Minibinder variants against a Tn5 transposase dimerisation domain

The target was the transposase Tn5 dimerisation domain-containing protein from Burkholderiaceae.

Target sequence: MRLGRTSPDLDAHLVFDSDEIRSAYLLTKVRRPAQPKLNEVLGLIASLGGFLGRKSDGEPGAKTIWLGLREVHIAAKTLRLLRDDDKCV

Starting binder sequence: DPIFFSIEQLKPGSIRFRITYREDVSSAEALALADRIEDMFDRIVSKQKHRIERTGVFDFEELAEIFRLMGADDVEVSSEERFVRFRLN

This is the structural model for those sequences.
């Protein structure tokens, strides 16, 4: 819970499209709820960033969100490419 | 070394982005982060317009909350003066 830095239940779709939300849940293996909330999706992304950012050349916490965003972006792009590929599904 | 961002709405179709950083911060690093912030802002605006009926009414309080969730510190916001300012480390 992030009471000091979070706000009420903002919808995850305010920031992310469906493929990115789906990717966040896929990559963390968390069951996707019917109405994903922004704070929950960002928490998943932060956990991905924490996993990737262990003992990095930078600061430990500075990479959490930005590293996770990169992973989610790549995964979402992959999903879009697979969906748009007429040659192989 | 912190990088400061200011996002201001000058008029309905006009947004000003400002970035300030100390001279010891790599300009390449600061500019790359600014690009990511602008991309995220553009995504938020696009999704808000779609979801809240194209109002174009930009909710600076909501933007501030989103950037707080993404790790921004010292968030300063005014709906009356139509700005949000924040710091990223």
């Amino acid at each position: 819970m992030r009471l000091g830095r979070t706000s009420p239940d903002l919808d995850a779709h305010l920031v992310f499209d469906s493929d990115e939300i789906r990717s966040a849940y896929l990559l963390t293996k968390v069951r996707r709820p019917a109405q994903p909330k922004l704070n929950e999706v960002l928490g998943l992304i932060a956990s991905l960033g924490g996993f990737l950012g262990r003992k990095s050349d930078g600061e430990p916490g500075a990479k959490t969100i930005w590293l996770g965003l990169r992973e989610v972006h790549i995964a979402a792009k992959t999903l879009r490419l697979l969906r748009d590929d007429d040659k192989c599904v | 070394d912190p990088i400061f961002f200011s996002i201001e709405q000058l008029k309905p179709g006009s947004i000003r982005f400002r970035i300030t950083y100390r001279e010891d911060v790599s300009s390449a690093e600061a500019l790359a982060l600014a690009d990511r912030i602008e991309d995220m802002f553009d995504r938020i605006v696009s999704k808000q317009k779609h979801r809240i009926e194209r109002t174009g009414v930009f909710d600076f309080e909501e933007l501030a909350e989103i950037f707080r969730l993404m790790g921004a510190d010292d968030v300063e916001v005014s709906s009356e003066e139509r700005f949000v300012r924040f710091r990223l480390n």

All structures and outcomes here were predicted by a model, not measured, and real binding may differ.

1. The starting design served as the first baseline. R51L put a leucine in the binder's first helix, replacing an arginine that had no lasting contact with the target. The variant ranked lower, and the model could not place it reliably on the target. The contacts did not explain the loss.

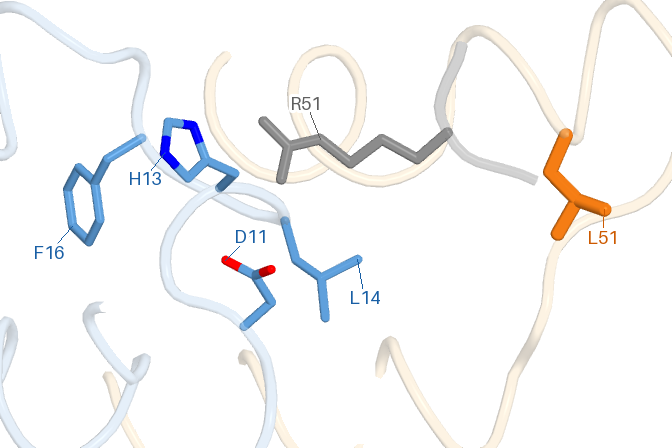
R51L laid onto the earlier design's pose, with the old side chain in gray, the new one in orange and target residues D11, H13, L14 and F16 in blue. Throughout, dashed lines are the polar contacts of just the one model drawn; the text goes by what most predictions agree on, which may be fewer bonds.

2. R43M and E62S were made together. In the binder's first helix, R43 had formed a salt bridge with target E20, while E62 in the second helix had rested against target L14. The pair was disfavored by the calculation, and no dependable complex emerged. Methionine cannot form the salt bridge, a plausible cost, but the trial did not separate the two mutations.

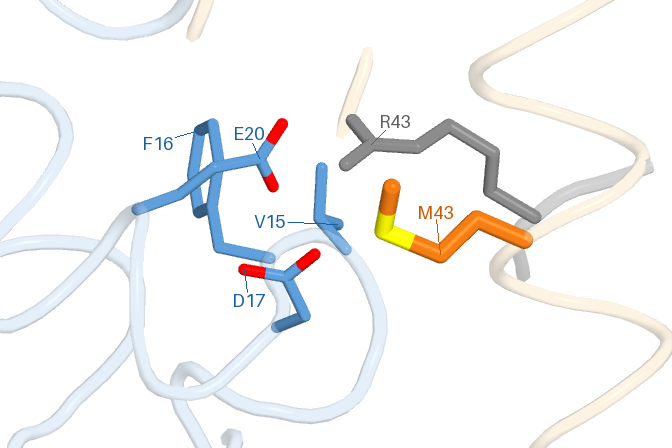
R43M beside target V15, F16, D17 and E20.

3. R51E reversed the charge of the binder's R51, which had no regular partner on the target. This was predicted to diminish binding and left the binding mode uncertain. Since leucine and glutamate both fared worse than arginine, the positive charge may have helped through longer-range attraction or through the binder's own fold.

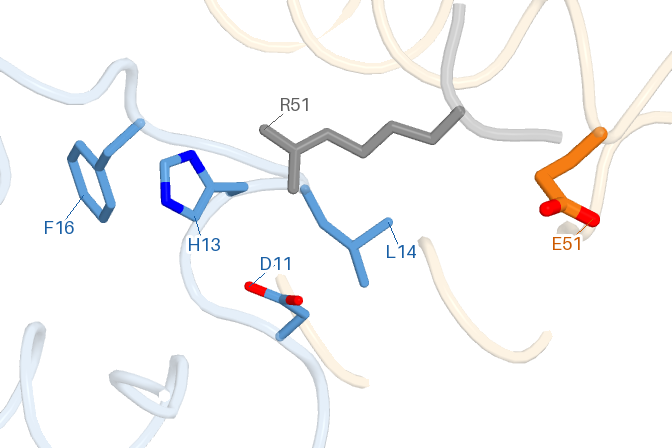
R51E laid onto the earlier pose, near target D11, H13, L14 and F16.

4. M40E replaced a first-helix methionine that had packed against target V15 and L69. The variant was predicted to bind more weakly and had no well-defined position on the target. A carboxylate is costly to strip of water, and these two nonpolar neighbors probably offered nothing in return.

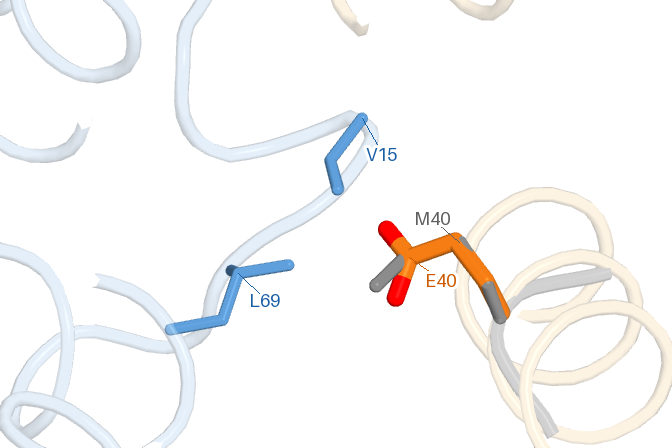
M40E superimposed on the earlier pose, with target V15 and L69.

5. I37L exchanged a first-helix isoleucine, which had touched target W66, for its isomer. The calculation disfavored it and gave no trustworthy arrangement of the two chains. Leucine is about as hydrophobic but branches farther from the backbone, so shape may have mattered, either against the tryptophan or within the binder.

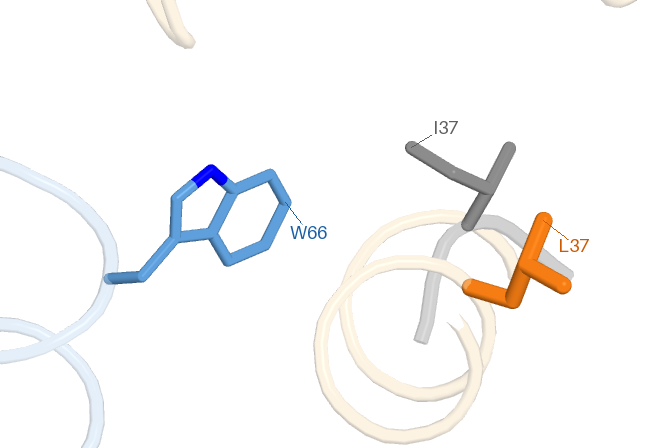
I37L laid onto the earlier pose, next to target W66.

6. D73R turned an acidic loop residue of the binder, with no persistent target contact, into a basic one. It ranked higher and became the baseline. R73 made no lasting contact either. Elsewhere, binder K47 gained a salt bridge with target D17, binder R36 no longer sat near the like charge of target R70, and binder L33 lost its packing on target W66. The benefit seemed indirect, perhaps a small shift that matched charges better.

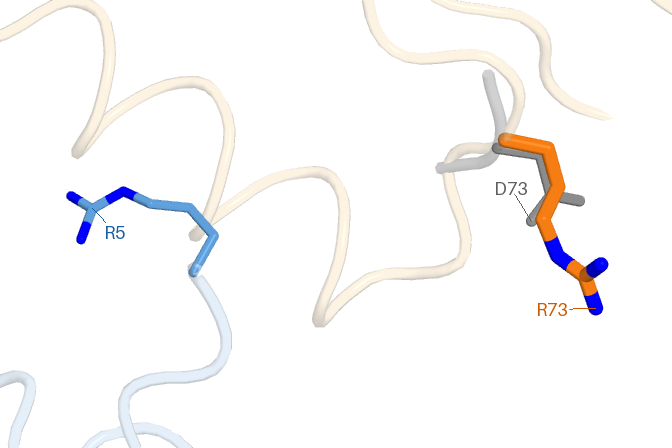
D73R shown with target R5.

7. R43E and M70L changed both binder helices at once. R43 had paired with target E20, and M70 had packed against target L42 and W66. The variant ranked far lower, with no reliable bound structure. Putting an acid opposite target E20 probably turned attraction into repulsion, although the leucine's share of the loss could not be judged.

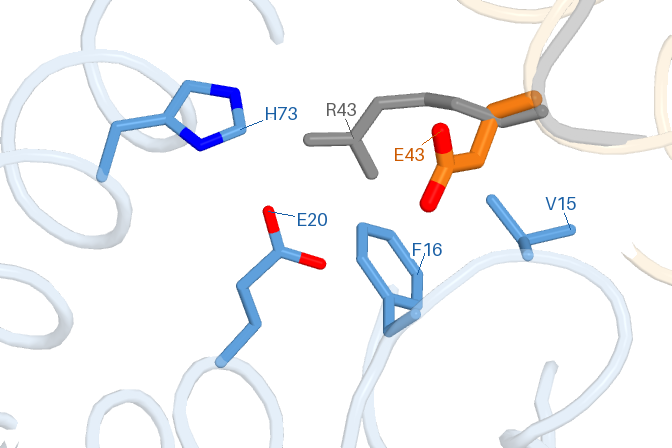
R43E with target V15, F16, E20 and H73.

8. E61I placed a hydrophobic side chain at a second-helix position that had not consistently touched the target. The ranking was essentially unchanged, and the mutation was not kept. I61 also stayed clear of the target, though binder L33 regained its contact with target W66. The position apparently contributed little to the interface.

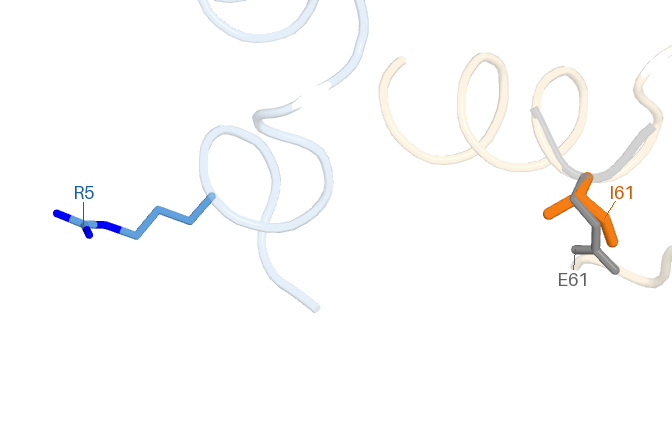
E61I shown with target R5.

9. R36F and E65D were introduced together. R36 in the first helix had lain against target W66, and E65 in the second against target L10. The pair was predicted to boost binding and joined D73R in the baseline. F36 packed against target A62, I65 and W66, whereas D65 only grazed target T6, S7 and L10. Binder E29 gained a salt bridge with target K63, binder A32 met target W66, and target V15 traded its contact with binder M40 for one with M70. An aromatic ring on a nonpolar patch was the likelier source of the gain, but neither mutation was tested alone.

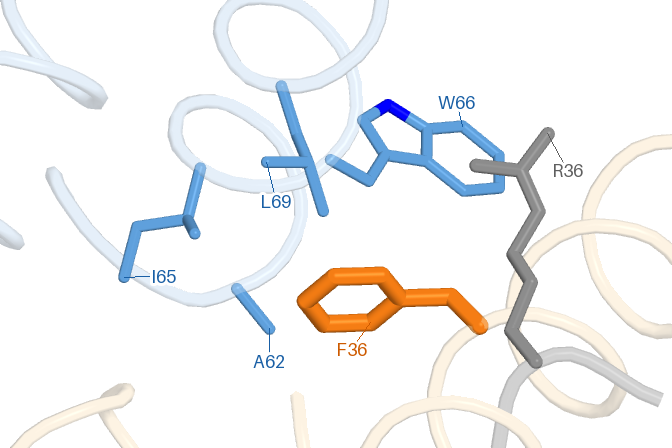
R36F among target A62, I65, W66 and L69.

10. D65L and I66F altered neighbors in the binder's second helix. D65 had brushed target T6, S7 and L10, and I66 had packed against target V15 and L38. The calculation strongly disfavored the pair and could not settle on a complex. Phenylalanine may have been too bulky for the space isoleucine filled, or leucine may have suited its partly polar surroundings poorly.

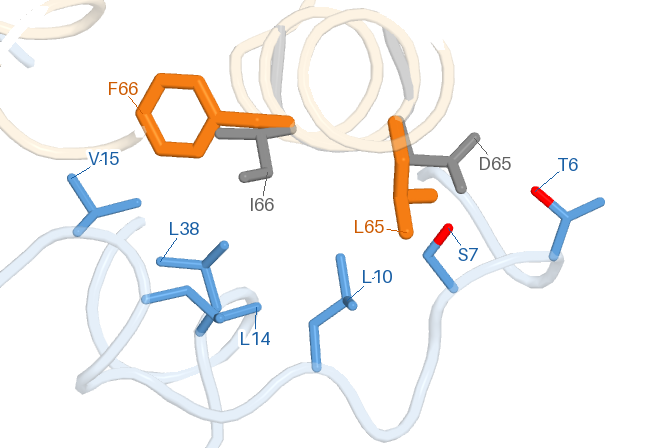
I66F and D65L laid onto the earlier pose, with target T6, S7, L10, L14, V15 and L38.

11. E29F and R43I replaced two charged residues of the first helix. E29 had formed a salt bridge with target K63, while R43 had formed one with target E20 and hydrogen-bonded to the backbone of target V15. The variant was predicted to bind much more weakly, and its placement was uncertain. Neither new side chain could supply those polar interactions, and the earlier losses involving R43 made that position the stronger suspect.

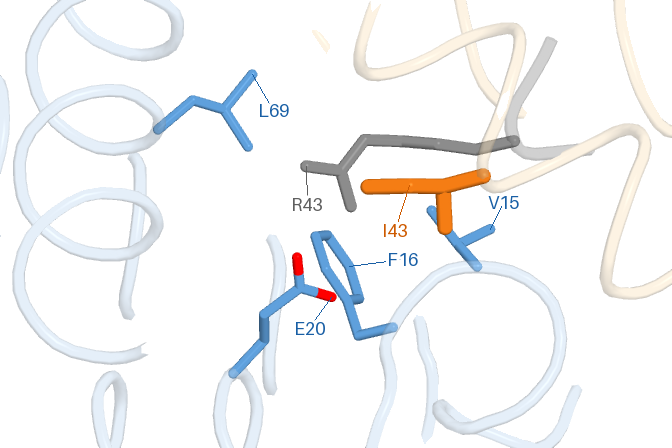
R43I beside target V15, F16, E20 and L69.

12. R43H changed only the arginine that had engaged target E20 and the backbone of target V15. It ranked far below the baseline and yielded no convincing bound structure. Histidine is shorter and mostly uncharged at neutral pH, so it probably could not serve both partners. Here a large loss could be traced to binder position 43 alone.

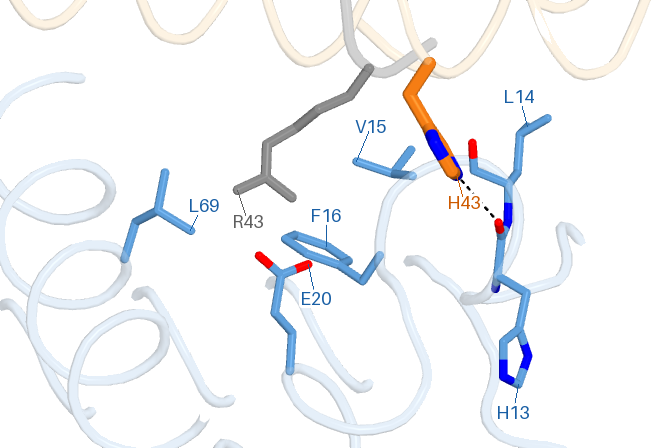
R43H with target H13, L14, V15, F16, E20 and L69.

13. L88I altered a leucine on the binder's fourth strand that had touched target A62. The mutation was predicted to diminish binding. I88 still touched A62, so the contacts offered no explanation, though the different branching may have disturbed nearby packing.

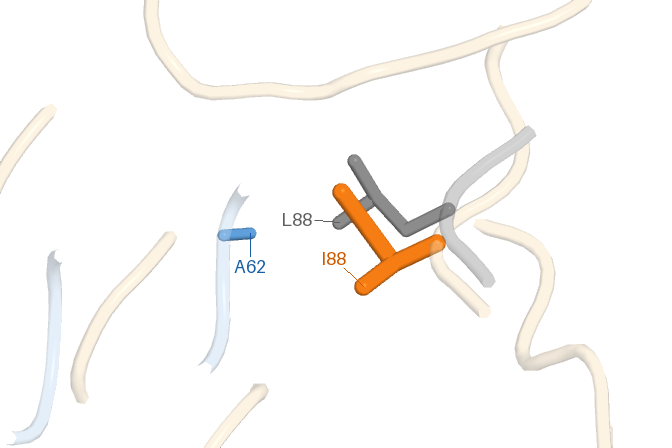
L88I next to target A62.

14. R43K put a different basic residue in place of the arginine bonded to target E20 and the V15 backbone. It was strongly disfavored by the calculation, which found no secure position for the binder. Positive charge alone was apparently not enough. Arginine's longer reach and flat guanidinium group, which can donate hydrogen bonds in several directions, were the likely difference.

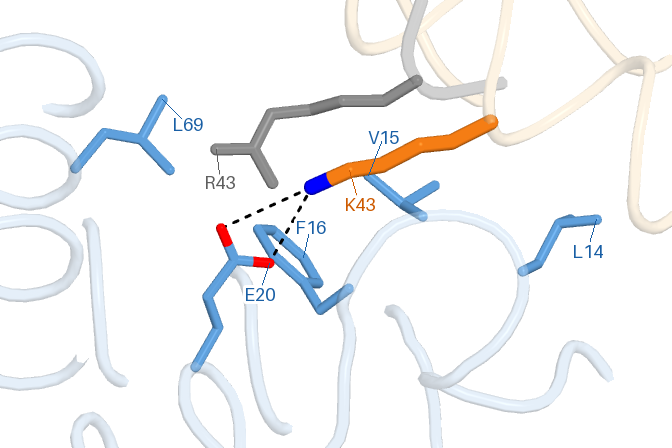
R43K among target L14, V15, F16, E20 and L69.

15. R43E, this time on its own, reversed the charge facing target E20 and the V15 backbone. Predicted binding fell sharply, and the complex was poorly defined. Glutamate would be expected to repel target E20 and could not donate arginine's hydrogen bonds. This suggested that R43E could have accounted for the result of trial 7 without any harm from M70L.

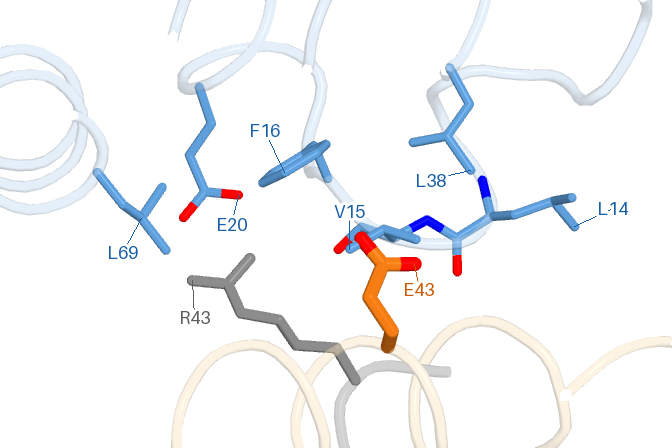
R43E laid onto the earlier pose, with target L14, V15, F16, E20, L38 and L69.

16. E29Y replaced the first-helix glutamate that had paired with target K63. The variant ranked about level with the baseline and was not carried forward. Y29 packed against the same lysine, so either that packing made up for the salt bridge or the bridge had been worth little. Tolerance of a ring here also pointed toward R43I as the main problem in trial 11.

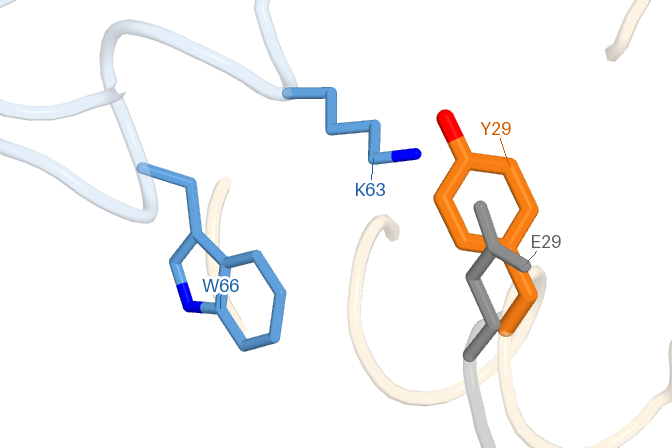
E29Y beside target K63 and W66.

17. M70V shortened a second-helix residue that had packed against target V15, L42 and I65 and shared a backbone hydrogen bond with target A62. The variant was predicted to bind more tightly and became the baseline. V70 kept only the contacts with target L42 and I65. Binder M40 and R43 now packed against target V15, although R43 lost its hydrogen bond there, and binder D39 met target W66 as binder A32 left it. The compact valine may have let the first helix settle better against the target.

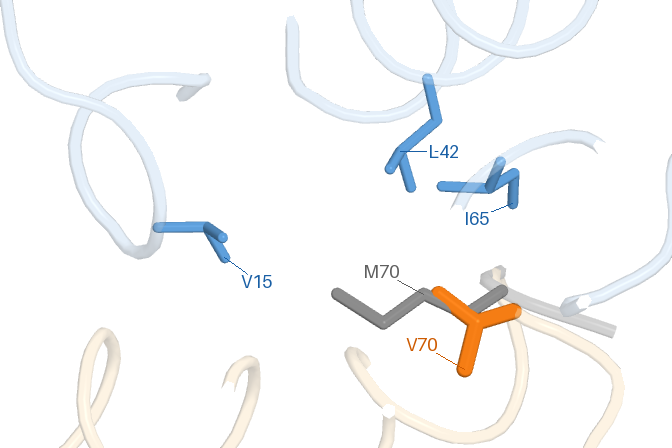
M70V with target V15, L42 and I65.

18. R68Y replaced a second-helix arginine that had made only glancing contact with target E59. It ranked lower. Y68 found no stable partner, binder D39 left target W66, and binder K47 lost a hydrogen bond to the backbone of target F16. Meanwhile, binder R73 formed a salt bridge with target E59, and binder A32 and R43 recovered the contacts lost in trial 17. These mixed changes gave no clear cause, though the lost positive charge may have mattered.

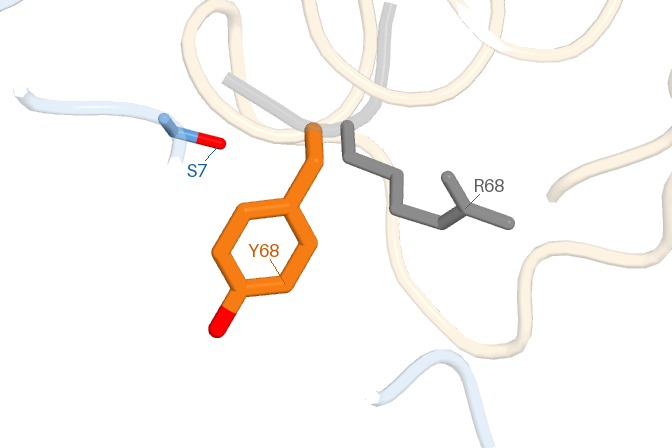
R68Y shown with target S7.

19. L69K put a lysine in place of the second-helix leucine that had packed against target S7, L38, N39 and L42. The mutation was predicted to diminish binding greatly. K69 retained only the contact with target N39, while binder I66 lost target L14 and binder D39 lost target W66. The charged side chain probably could not sit against the target's two leucines, loosening the packing around it.

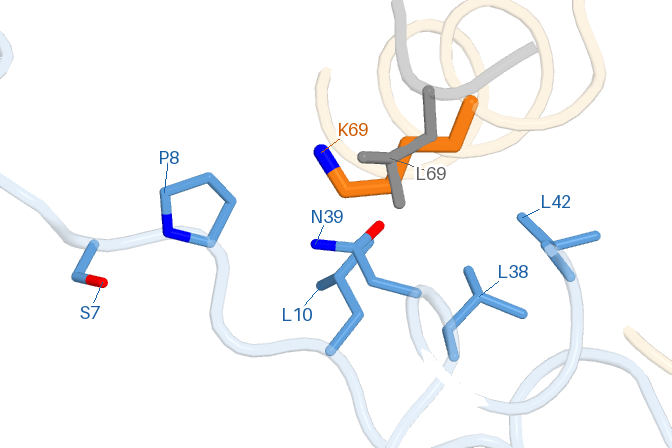
L69K among target S7, P8, L10, L38, N39 and L42.

The best design came from trial 17. It carried R36F, E65D, M70V and D73R, ranked far higher than the start, and had a confidently predicted interface.

Final binder sequence: DPIFFSIEQLKPGSIRFRITYREDVSSAEALALADFIEDMFDRIVSKQKHRIERTGVFDFEELADIFRLVGARDVEVSSEERFVRFRLN

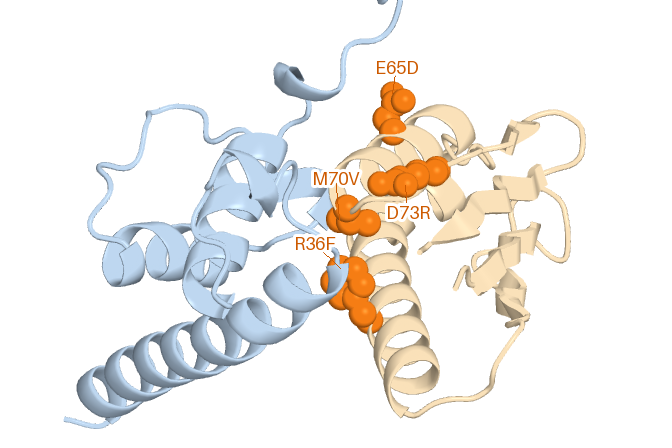
The whole final complex, with the target in pale blue, the binder in pale orange and the side chains that differ from the start as orange spheres.

Overall, the predictions favored two binder helices laying nonpolar side chains across the target's hydrophobic surface. On the first helix, F36 covered target A62, I65 and W66, although its benefit was seen only together with E65D, and M40 covered target V15. On the second, aliphatic residues were favored: I66 against target L14, V15 and L38, L69 against target L38 and L42, and a compact V70 against target L42 and I65.

The clearest polar preference was arginine at binder position 43, opposite target E20, where even lysine was strongly disfavored. In the final model, binder K47 also hydrogen-bonded to the backbone of target F16, and binder D65 paired with target R5, though neither was tested in isolation. Arginine was preferred to the alternatives tried at binder positions 51, 68 and 73 despite little direct contact, while positions 29 and 61 each tolerated a substitution.

The predictions argued against replacing binder R43, putting a charge in place of binder M40 or L69, and combining D65L with I66F. They also called for caution with conservative swaps, since both I37L and L88I ranked lower.